The surface covered on the target, the land-plant transcription factor Pcc1, consists of a beta strand and a neighboring helix. The strand offers backbone hydrogen bonds and alternating acidic and nonpolar side chains, while the helix presents a largely hydrophobic face.

Target sequence: MASTTPHDQPQWEFSCDMELDFGSEEHASIVYAALAVDKELQPDKVKRGMTVSDGKLSVHFEATEARFLRASFSAFVDVLTLATKTIEQFGQEMKL

The binder is a nanobody with this starting sequence: EVQVVESGGGLVQPGGSLRLSCAASGFTSSSSIKSVGWYRQAPGNQHERVAIIINRILRVYPDSVKGRFTISRDNAKNTGYLQMNSLKSEDTAVYYCATSEEDNYSFDFKYWGQGTQVTVSS

Computed backbone of the complex, before any changes:
Amino acid sequence: MASTTPHDQPQWEFSCDMELDFGSEEHASIVYAALAVDKELQPDKVKRGMTVSDGKLSVHFEATEARFLRASFSAFVDVLTLATKTIEQFGQEMKL
Amino acid sequence: EVQVVESGGGLVQPGGSLRLSCAASGFTSSSSIKSVGWYRQAPGNQHERVAIIINRILRVYPDSVKGRFTISRDNAKNTGYLQMNSLKSEDTAVYYCATSEEDNYSFDFKYWGQGTQVTVSS
């Protein structure tokens, strides 16, 4: 009760779409490869689709219940965080 | 202490465009926002996530606004933006901005604005 936000919690329903704009096909492909290693543990409860195009990584999640979407998304985010920091460490540049 | 103020709401015809701004201030150090979320609530409905940007890389949109709305932010000004195009009557709602200086992907925003009304009506 005391931890309730403006509404119990904004819902992803059971799906969400993400676009990661790396501005580089090479970087997007590196992140794709890192994420592709992370297999879905409960494929009958969560589906993930990923594509790389135009320097962007597009990702779609669907799940049978919100809690499975949140769990899979959290795992995805952990890998994404590591992959993006790795790219920044090796490819840090002054950019627009 | 930390304040978040939305602006740019108003009345617009279907098919029109609006640009919402989210200004954040009052951080105690040289911190800056790292993440911005836009949420909306229509009367009688739950809050809906409309757009999230984390760092300069990750943008997340629900299917209902994908292709029509674009989130962005200006690091130098601690300001987030929501460009809304091809507006429909179903987009009518109070729009709330949420921000955080953390770049974690938890979507647990710390600072929320008071909301700005967007009305799409002929």

All structures and outcomes here come from computation, and none has been checked at the bench. Residues are numbered sequentially along each chain, without an antibody scheme.

At the start, the binder's CDR2 runs along the target strand, with Ile57, Arg59 and Tyr61 forming backbone hydrogen bonds to target Asp21, Glu19 and Asp17. Binder Leu58 and Val60 meet target Met18, and Tyr105 and Phe107 of CDR3 rest on the helix. Every edit is in the binder, and each mutant is compared with the parent, the best design so far.

What happens on changing serine 32 to glycine, valine 60 to isoleucine and serine 106 to glycine?

Result: The mutant is predicted to bind worse, so the parent stays. Val60 touches target Met18, while the serines, in CDR1 and CDR3, have no steady partner. The mutant cannot be placed reliably, and either crowding at 60 or looser loops could be responsible.

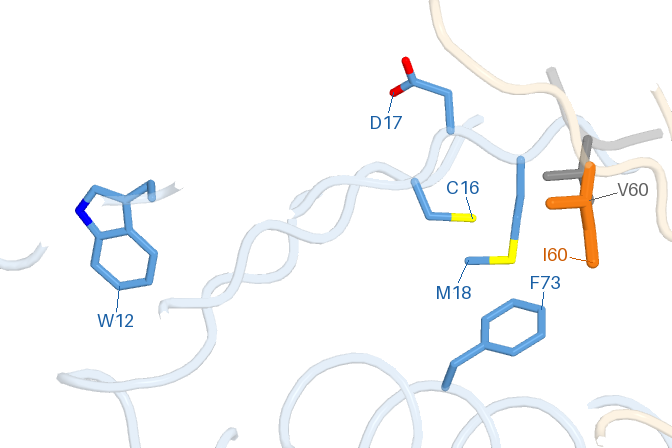
Valine 60 to isoleucine near target Cys16, Met18 and Phe73, with the old side chain gray, the new one orange and target residues blue. Only one of the repeated predictions is pictured each time, with dashes for its possible hydrogen bonds; a bond that most other predictions lack is treated as absent in the text.

How about arginine 59 to phenylalanine, tyrosine 105 to phenylalanine and phenylalanine 107 to proline?

Result: Computed binding goes up, and this mutant becomes the parent. Position 59 keeps its backbone bond to target Glu19, and 107 still meets Phe73. On the target helix, Tyr105 lies against Val77, Leu80 and Thr81, whereas Phe105 lies against Leu80 and Thr84. This comparison cannot divide the credit among the edits.

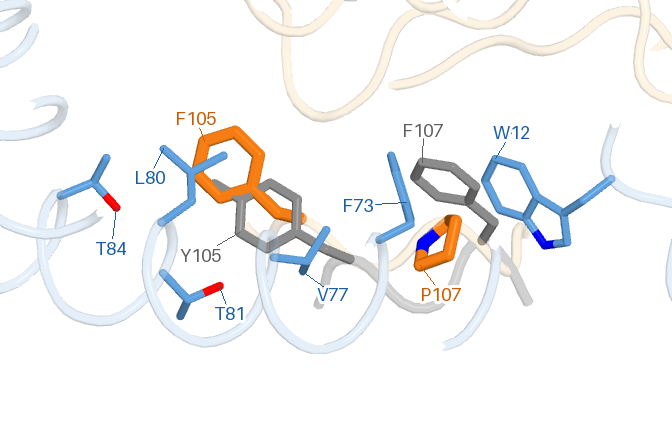
Tyrosine 105 to phenylalanine and phenylalanine 107 to proline, beside target Phe73, Val77, Leu80, Thr81 and Thr84.

What follows from isoleucine 57 to valine with phenylalanine 59 to asparagine?

Result: The pair is computed to be strongly unfavorable and is dropped. In the parent, Ile57 leans on target Asp21 and Phe22, and both positions bond to the strand backbone. No dependable arrangement emerges for the mutant, perhaps because smaller, less hydrophobic side chains support that pairing poorly.

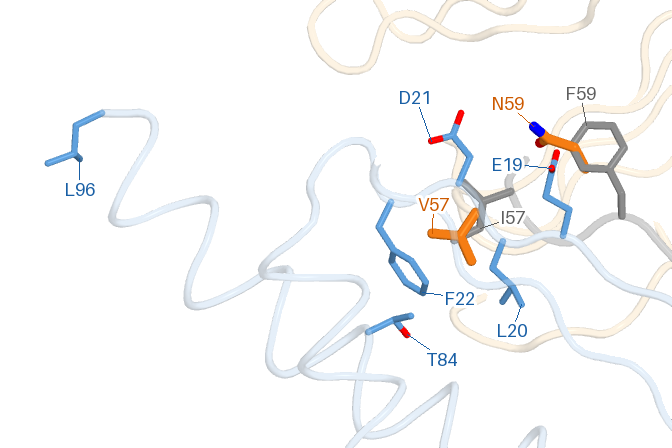
Isoleucine 57 to valine and phenylalanine 59 to asparagine, along target Glu19 to Phe22.

What do phenylalanine 59 to threonine and tyrosine 111 to phenylalanine do?

Result: The modelled interaction gets weaker, and neither edit is kept. Thr59 retains the backbone bond to target Glu19, and CDR3 position 111 has no steady contact before or after. The binder shifts and its Phe105 reaches target Thr81, but these contacts do not explain the decline.

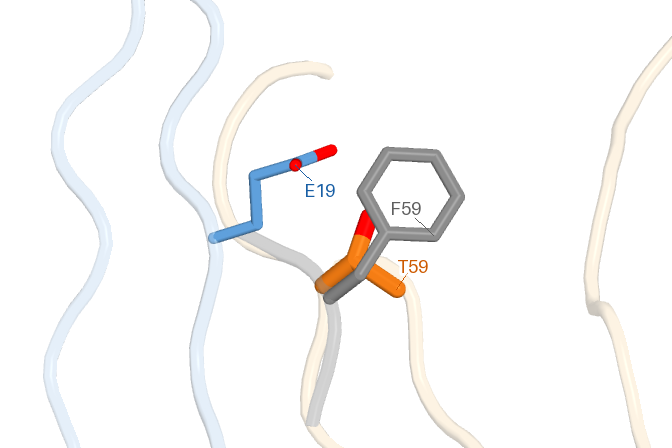
Phenylalanine 59 to threonine beside target Glu19.

What is the effect of leucine 58 to lysine?

Result: Computed binding goes down sharply, so leucine stays. Leu58 nestles among target Met18, Leu20, Phe73 and Phe76, between strand and helix. Lysine would bring a charge into this oily groove, a likely reason the mutant finds no convincing fit.

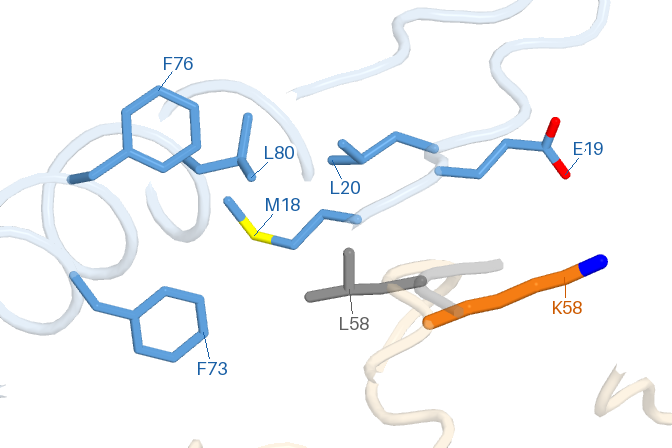
Leucine 58 to lysine among target Met18, Leu20, Phe73 and Phe76.

How does the binder fare with valine 60 to glycine and proline 107 to aspartate?

Result: It is predicted to bind far worse, and the parent stands. Both original residues touch target Phe73, and Val60 also meets Cys16 and Met18. The mutant's placement is uncertain. Glycine removes a nonpolar side chain and aspartate puts a charge near an aromatic ring, so either could be costly.

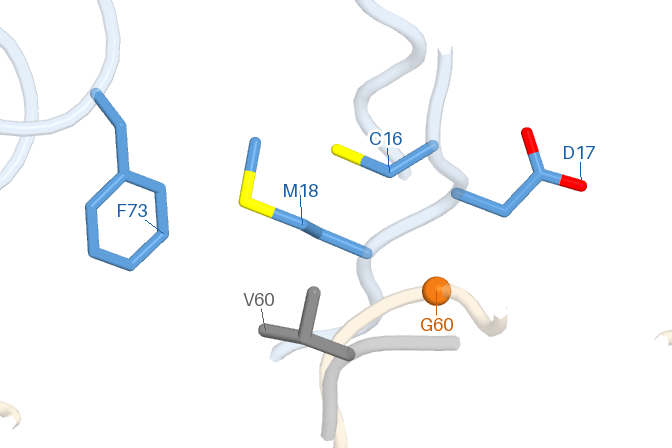
Valine 60 to glycine, overlaid on the parent's pose, near target Cys16, Met18 and Phe73.

What about phenylalanine 59 to arginine, valine 60 to isoleucine and phenylalanine 105 to tyrosine?

Result: The combination is predicted to be highly deleterious and is set aside. It alters the residue paired with target Glu19, the valine against Cys16, Met18 and Phe73, and the ring on Leu80 and Thr84. Two edits restore starting residues, but without a trustworthy complex the cause remains open.

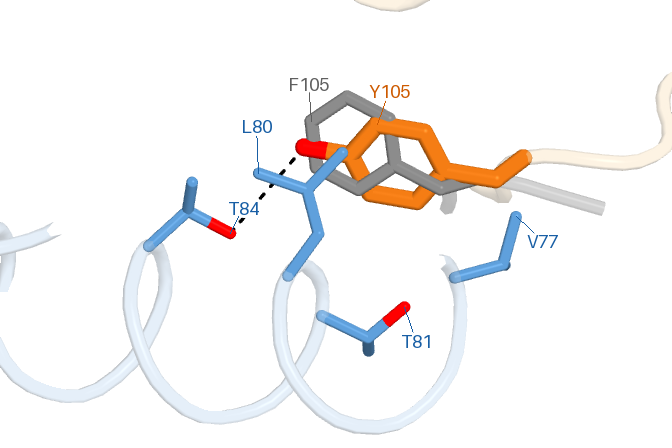
Phenylalanine 105 to tyrosine beside target Val77, Leu80, Thr81 and Thr84.

What comes of tyrosine 61 to lysine?

Result: The edit is computed to be unfavorable, so tyrosine remains. Lysine might seem suited to target Asp17, yet it only keeps the existing backbone bond and forms no salt bridge. The binder moves, its Phe59 gaining contact with target Glu19 and its Val60 losing Cys16.

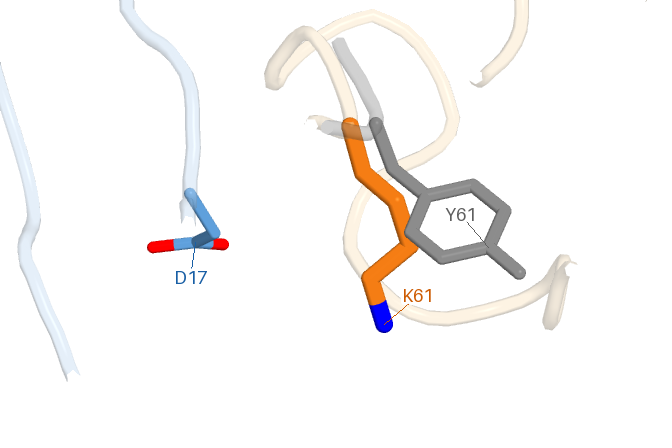
Tyrosine 61 to lysine beside target Asp17.

How do isoleucine 57 to asparagine and phenylalanine 59 to methionine play out?

Result: The modelled interaction gets much weaker, and both edits are discarded. The parent's backbone bonds to target Asp21 and Glu19, and its contact with Phe22, give way to an ill-defined complex. Asparagine is polar and a poor strand former, which may matter, though methionine could contribute too.

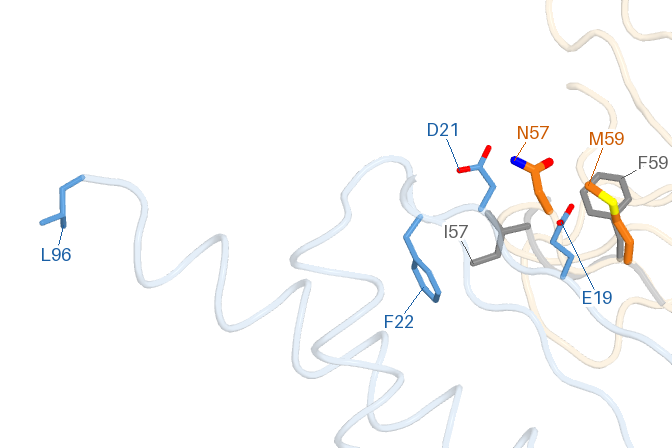
Isoleucine 57 to asparagine and phenylalanine 59 to methionine, near target Glu19, Asp21 and Phe22.

What happens in CDR1 with threonine 28 to alanine and isoleucine 33 to leucine?

Result: The mutant is predicted to bind better and becomes the parent. Neither position touches the target steadily, before or after, although binder Phe105 gains contact with target Thr81. An indirect effect on how the loops sit is possible, but neither edit can be singled out.

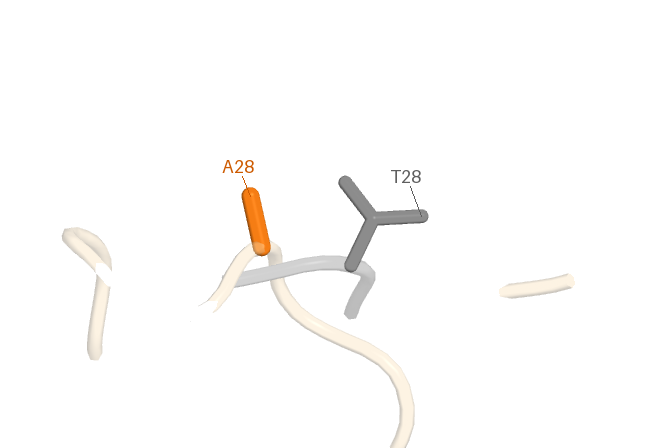
Threonine 28 to alanine, with no target residue near enough to draw.

And isoleucine 54 to leucine, in CDR2?

Result: This edit is predicted to be beneficial and is carried forward. Both isomers touch target Phe73, and leucine's branching may seat the binder a little differently. Framework His47 gains contacts with Asp8 and Gln9 in the target's N-terminal loop, including a hydrogen bond to the Asp8 backbone, while binder Arg56 and Ile57 release target Leu96.

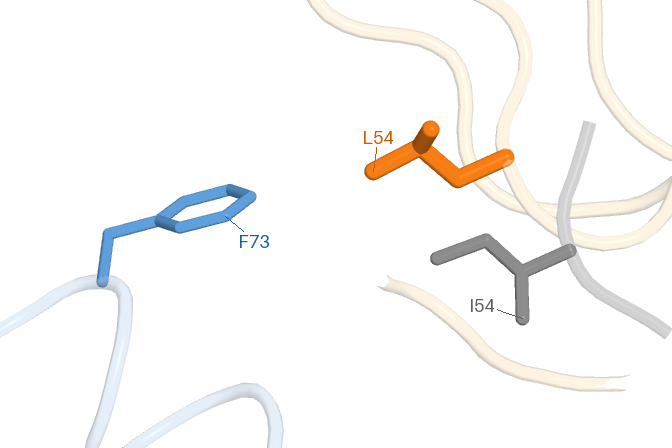
Isoleucine 54 to leucine beside target Phe73.

What do phenylalanine 59 to arginine and proline 107 to valine do together?

Result: Computed binding goes down, leaving the parent in place. Arg59 keeps the bond to target Glu19, and Val107 still meets Phe73. However, the binder shifts, and its framework residues Tyr39, Gln46 and His47 lose interactions with target Pro10, Gln11 and Asp8, which may account for the cost.

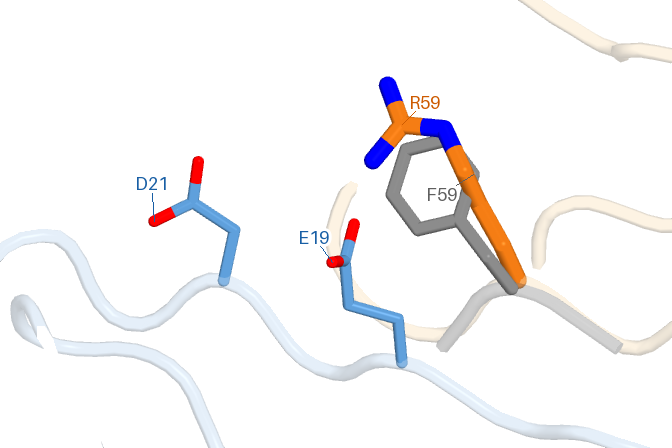
Phenylalanine 59 to arginine near target Glu19 and Asp21.

What of phenylalanine 59 to glutamine, tyrosine 61 to lysine and phenylalanine 105 to tyrosine?

Result: This mutant is predicted to bind much worse and is not kept. The backbone bonds at 59 and 61 survive. Tyr105 holds target Val77, Leu80 and Thr81 but lacks phenylalanine's contact with Thr84, and framework contacts with target Asp8 and Gln11 are lost. The penalty may be shared among the edits.

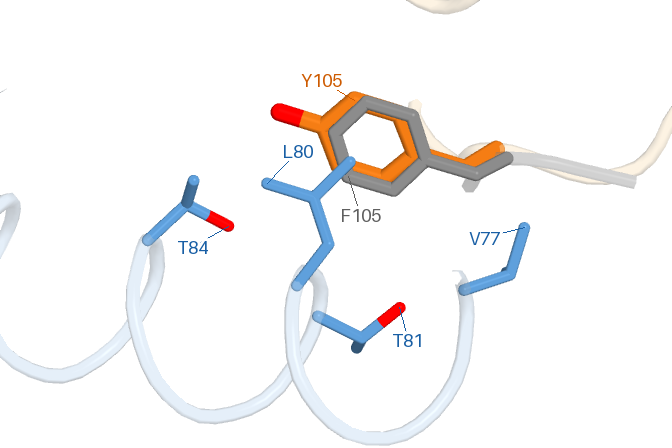
Phenylalanine 105 to tyrosine along target Val77, Leu80, Thr81 and Thr84.

How does glutamate 101 to aspartate, in CDR3, compare?

Result: It is predicted to be neutral, and the parent is retained. Neither acid has a steady target partner. Binder Arg56 and Ile57 regain target Leu96 while His47 loses target Gln9, with no clear net effect.

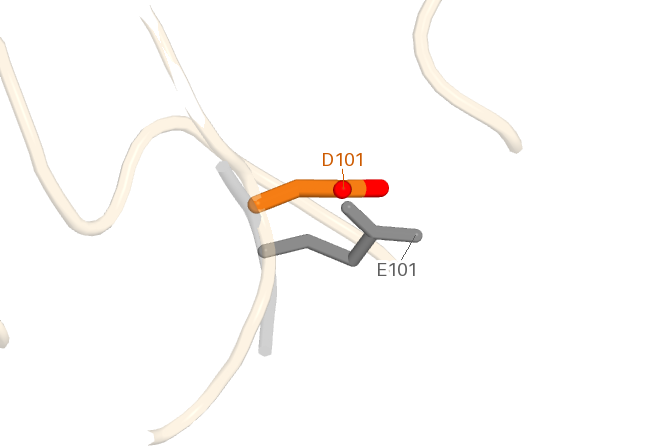
Glutamate 101 to aspartate, with no target residue close enough to show.

What does serine 30 to glycine do?

Result: Computed binding is about unchanged, so serine stays. This CDR1 position makes no lasting target contact with either residue. Binder Ile57 loses touch with target Leu20, apparently at little cost.

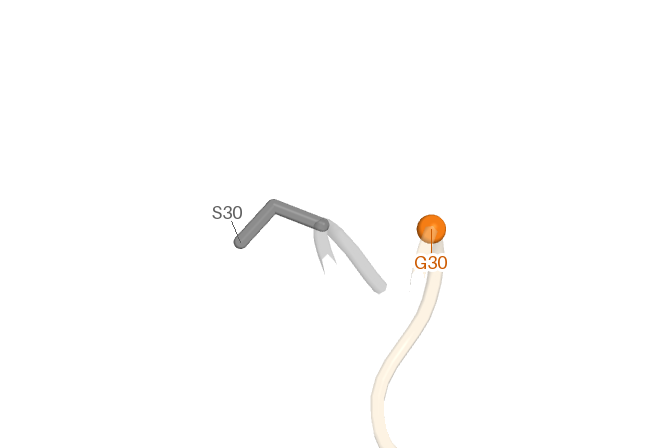
Serine 30 to glycine, with no target residue within drawing range.

What happens with leucine 58 to phenylalanine?

Result: The modelled interaction gets weaker, and leucine is kept. The ring retains target Met18, Leu20 and Phe73 and adds Phe76 and Leu80. Yet the binder shifts, losing framework interactions with target Asp8, Pro10 and Gln11. Extra bulk in the groove seems to cost contacts elsewhere.

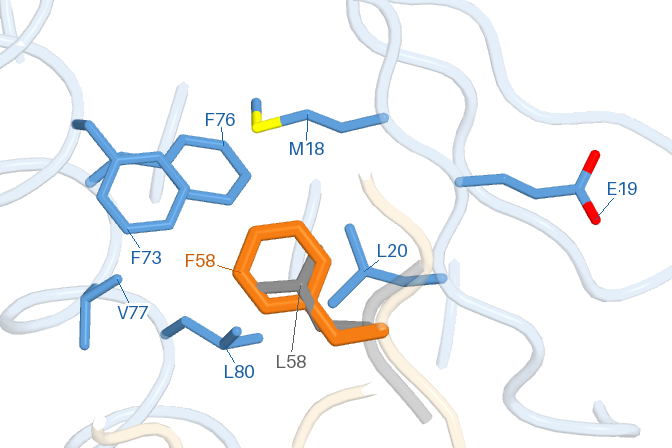
Leucine 58 to phenylalanine among target Met18, Leu20, Phe73, Phe76 and Leu80.

How about phenylalanine 105 to isoleucine?

Result: The edit is computed to be very unfavorable and is dropped. Phe105 spans target Val77, Leu80, Thr81 and Thr84, whereas the mutant has no well-defined placement. Isoleucine is also hydrophobic, but its shorter, branched shape probably cannot cover the helix as a flat ring does.

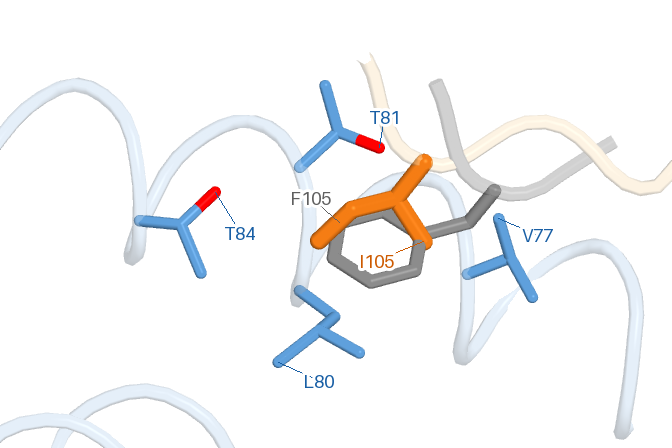
Phenylalanine 105 to isoleucine beside target Val77, Leu80, Thr81 and Thr84.

What does phenylalanine 59 to arginine do on its own?

Result: It is predicted to be deleterious, so phenylalanine stays. Arginine keeps the backbone bond to target Glu19 but gains no salt bridge. The binder shifts and loses interactions with target Asp8, Pro10 and Gln11, as it does when Val107 accompanies this edit. Phe59 thus matters in itself, perhaps by steadying the binder's orientation.

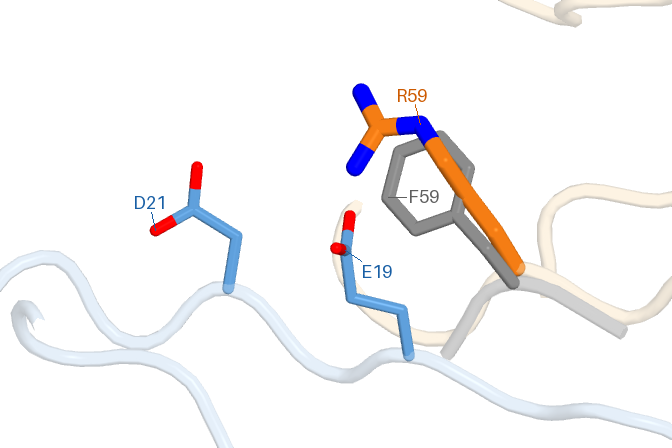
Phenylalanine 59 to arginine beside target Glu19 and Asp21.

What follows from leucine 58 to arginine with tyrosine 61 to histidine?

Result: Computed binding goes down steeply, and the parent stands. Leu58 sits against target Met18, Leu20 and Phe73, and Tyr61 bonds to the Asp17 backbone, but the mutant cannot be positioned with confidence. As with lysine at 58, a charge in the groove is a likely cause, although histidine may add to it.

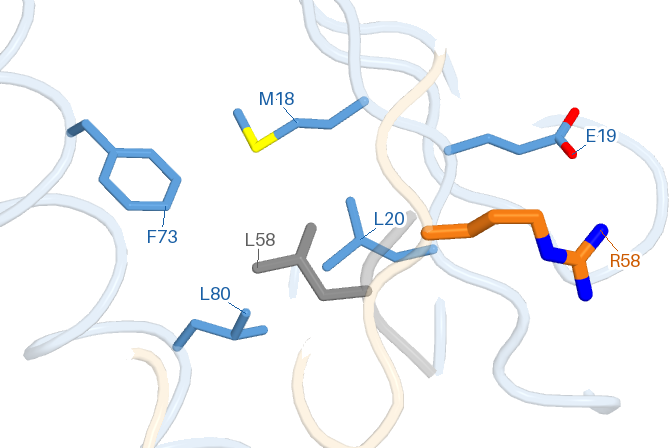
Leucine 58 to arginine among target Met18, Leu20, Phe73 and Leu80.

The best design overall is predicted to bind far better than the start, with a confidently modelled interface. It carries threonine 28 to alanine, isoleucine 33 to leucine, isoleucine 54 to leucine, arginine 59 to phenylalanine, tyrosine 105 to phenylalanine and phenylalanine 107 to proline.

Final sequence: EVQVVESGGGLVQPGGSLRLSCAASGFASSSSLKSVGWYRQAPGNQHERVAIILNRILFVYPDSVKGRFTISRDNAKNTGYLQMNSLKSEDTAVYYCATSEEDNFSPDFKYWGQGTQVTVSS

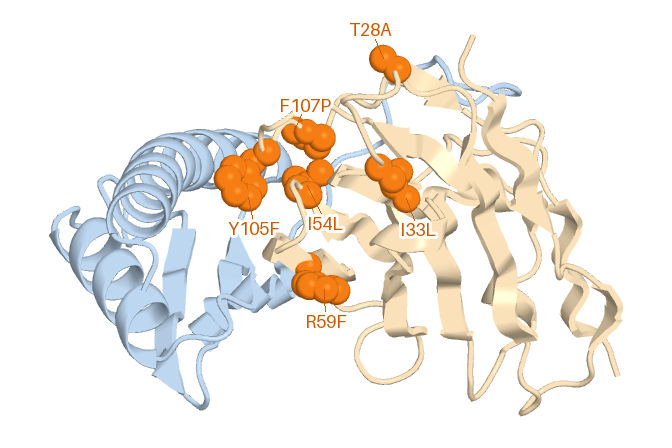
The whole final complex, with the target pale blue, the binder pale orange and side chains that differ from the start as orange spheres.

For this target, the predictions favor a binder that pairs its backbone at 57, 59 and 61 with the target strand and fills the adjoining groove with moderately sized nonpolar side chains. Leu58 and Val60 form that core, joined by Leu54 and Pro107 around target Phe73, while Phe105 lays an aromatic ring along the helix. Ile57, Phe59 and Tyr61 are the favored strand residues, although the evidence at 57, as at 60 and 107, comes only from combined edits. The framework extends the interface, with His47 against the target's N-terminal loop and salt bridges from Arg49 and Lys66 to target Glu13 and Asp17.

The predictions argue against positive charge or extra bulk at 58, isoleucine in place of the ring at 105, and basic residues at 59 or 61, despite the acidic neighbors. They also disfavor edits that preserve local contacts while shifting the framework's hold on the target's N-terminal loop.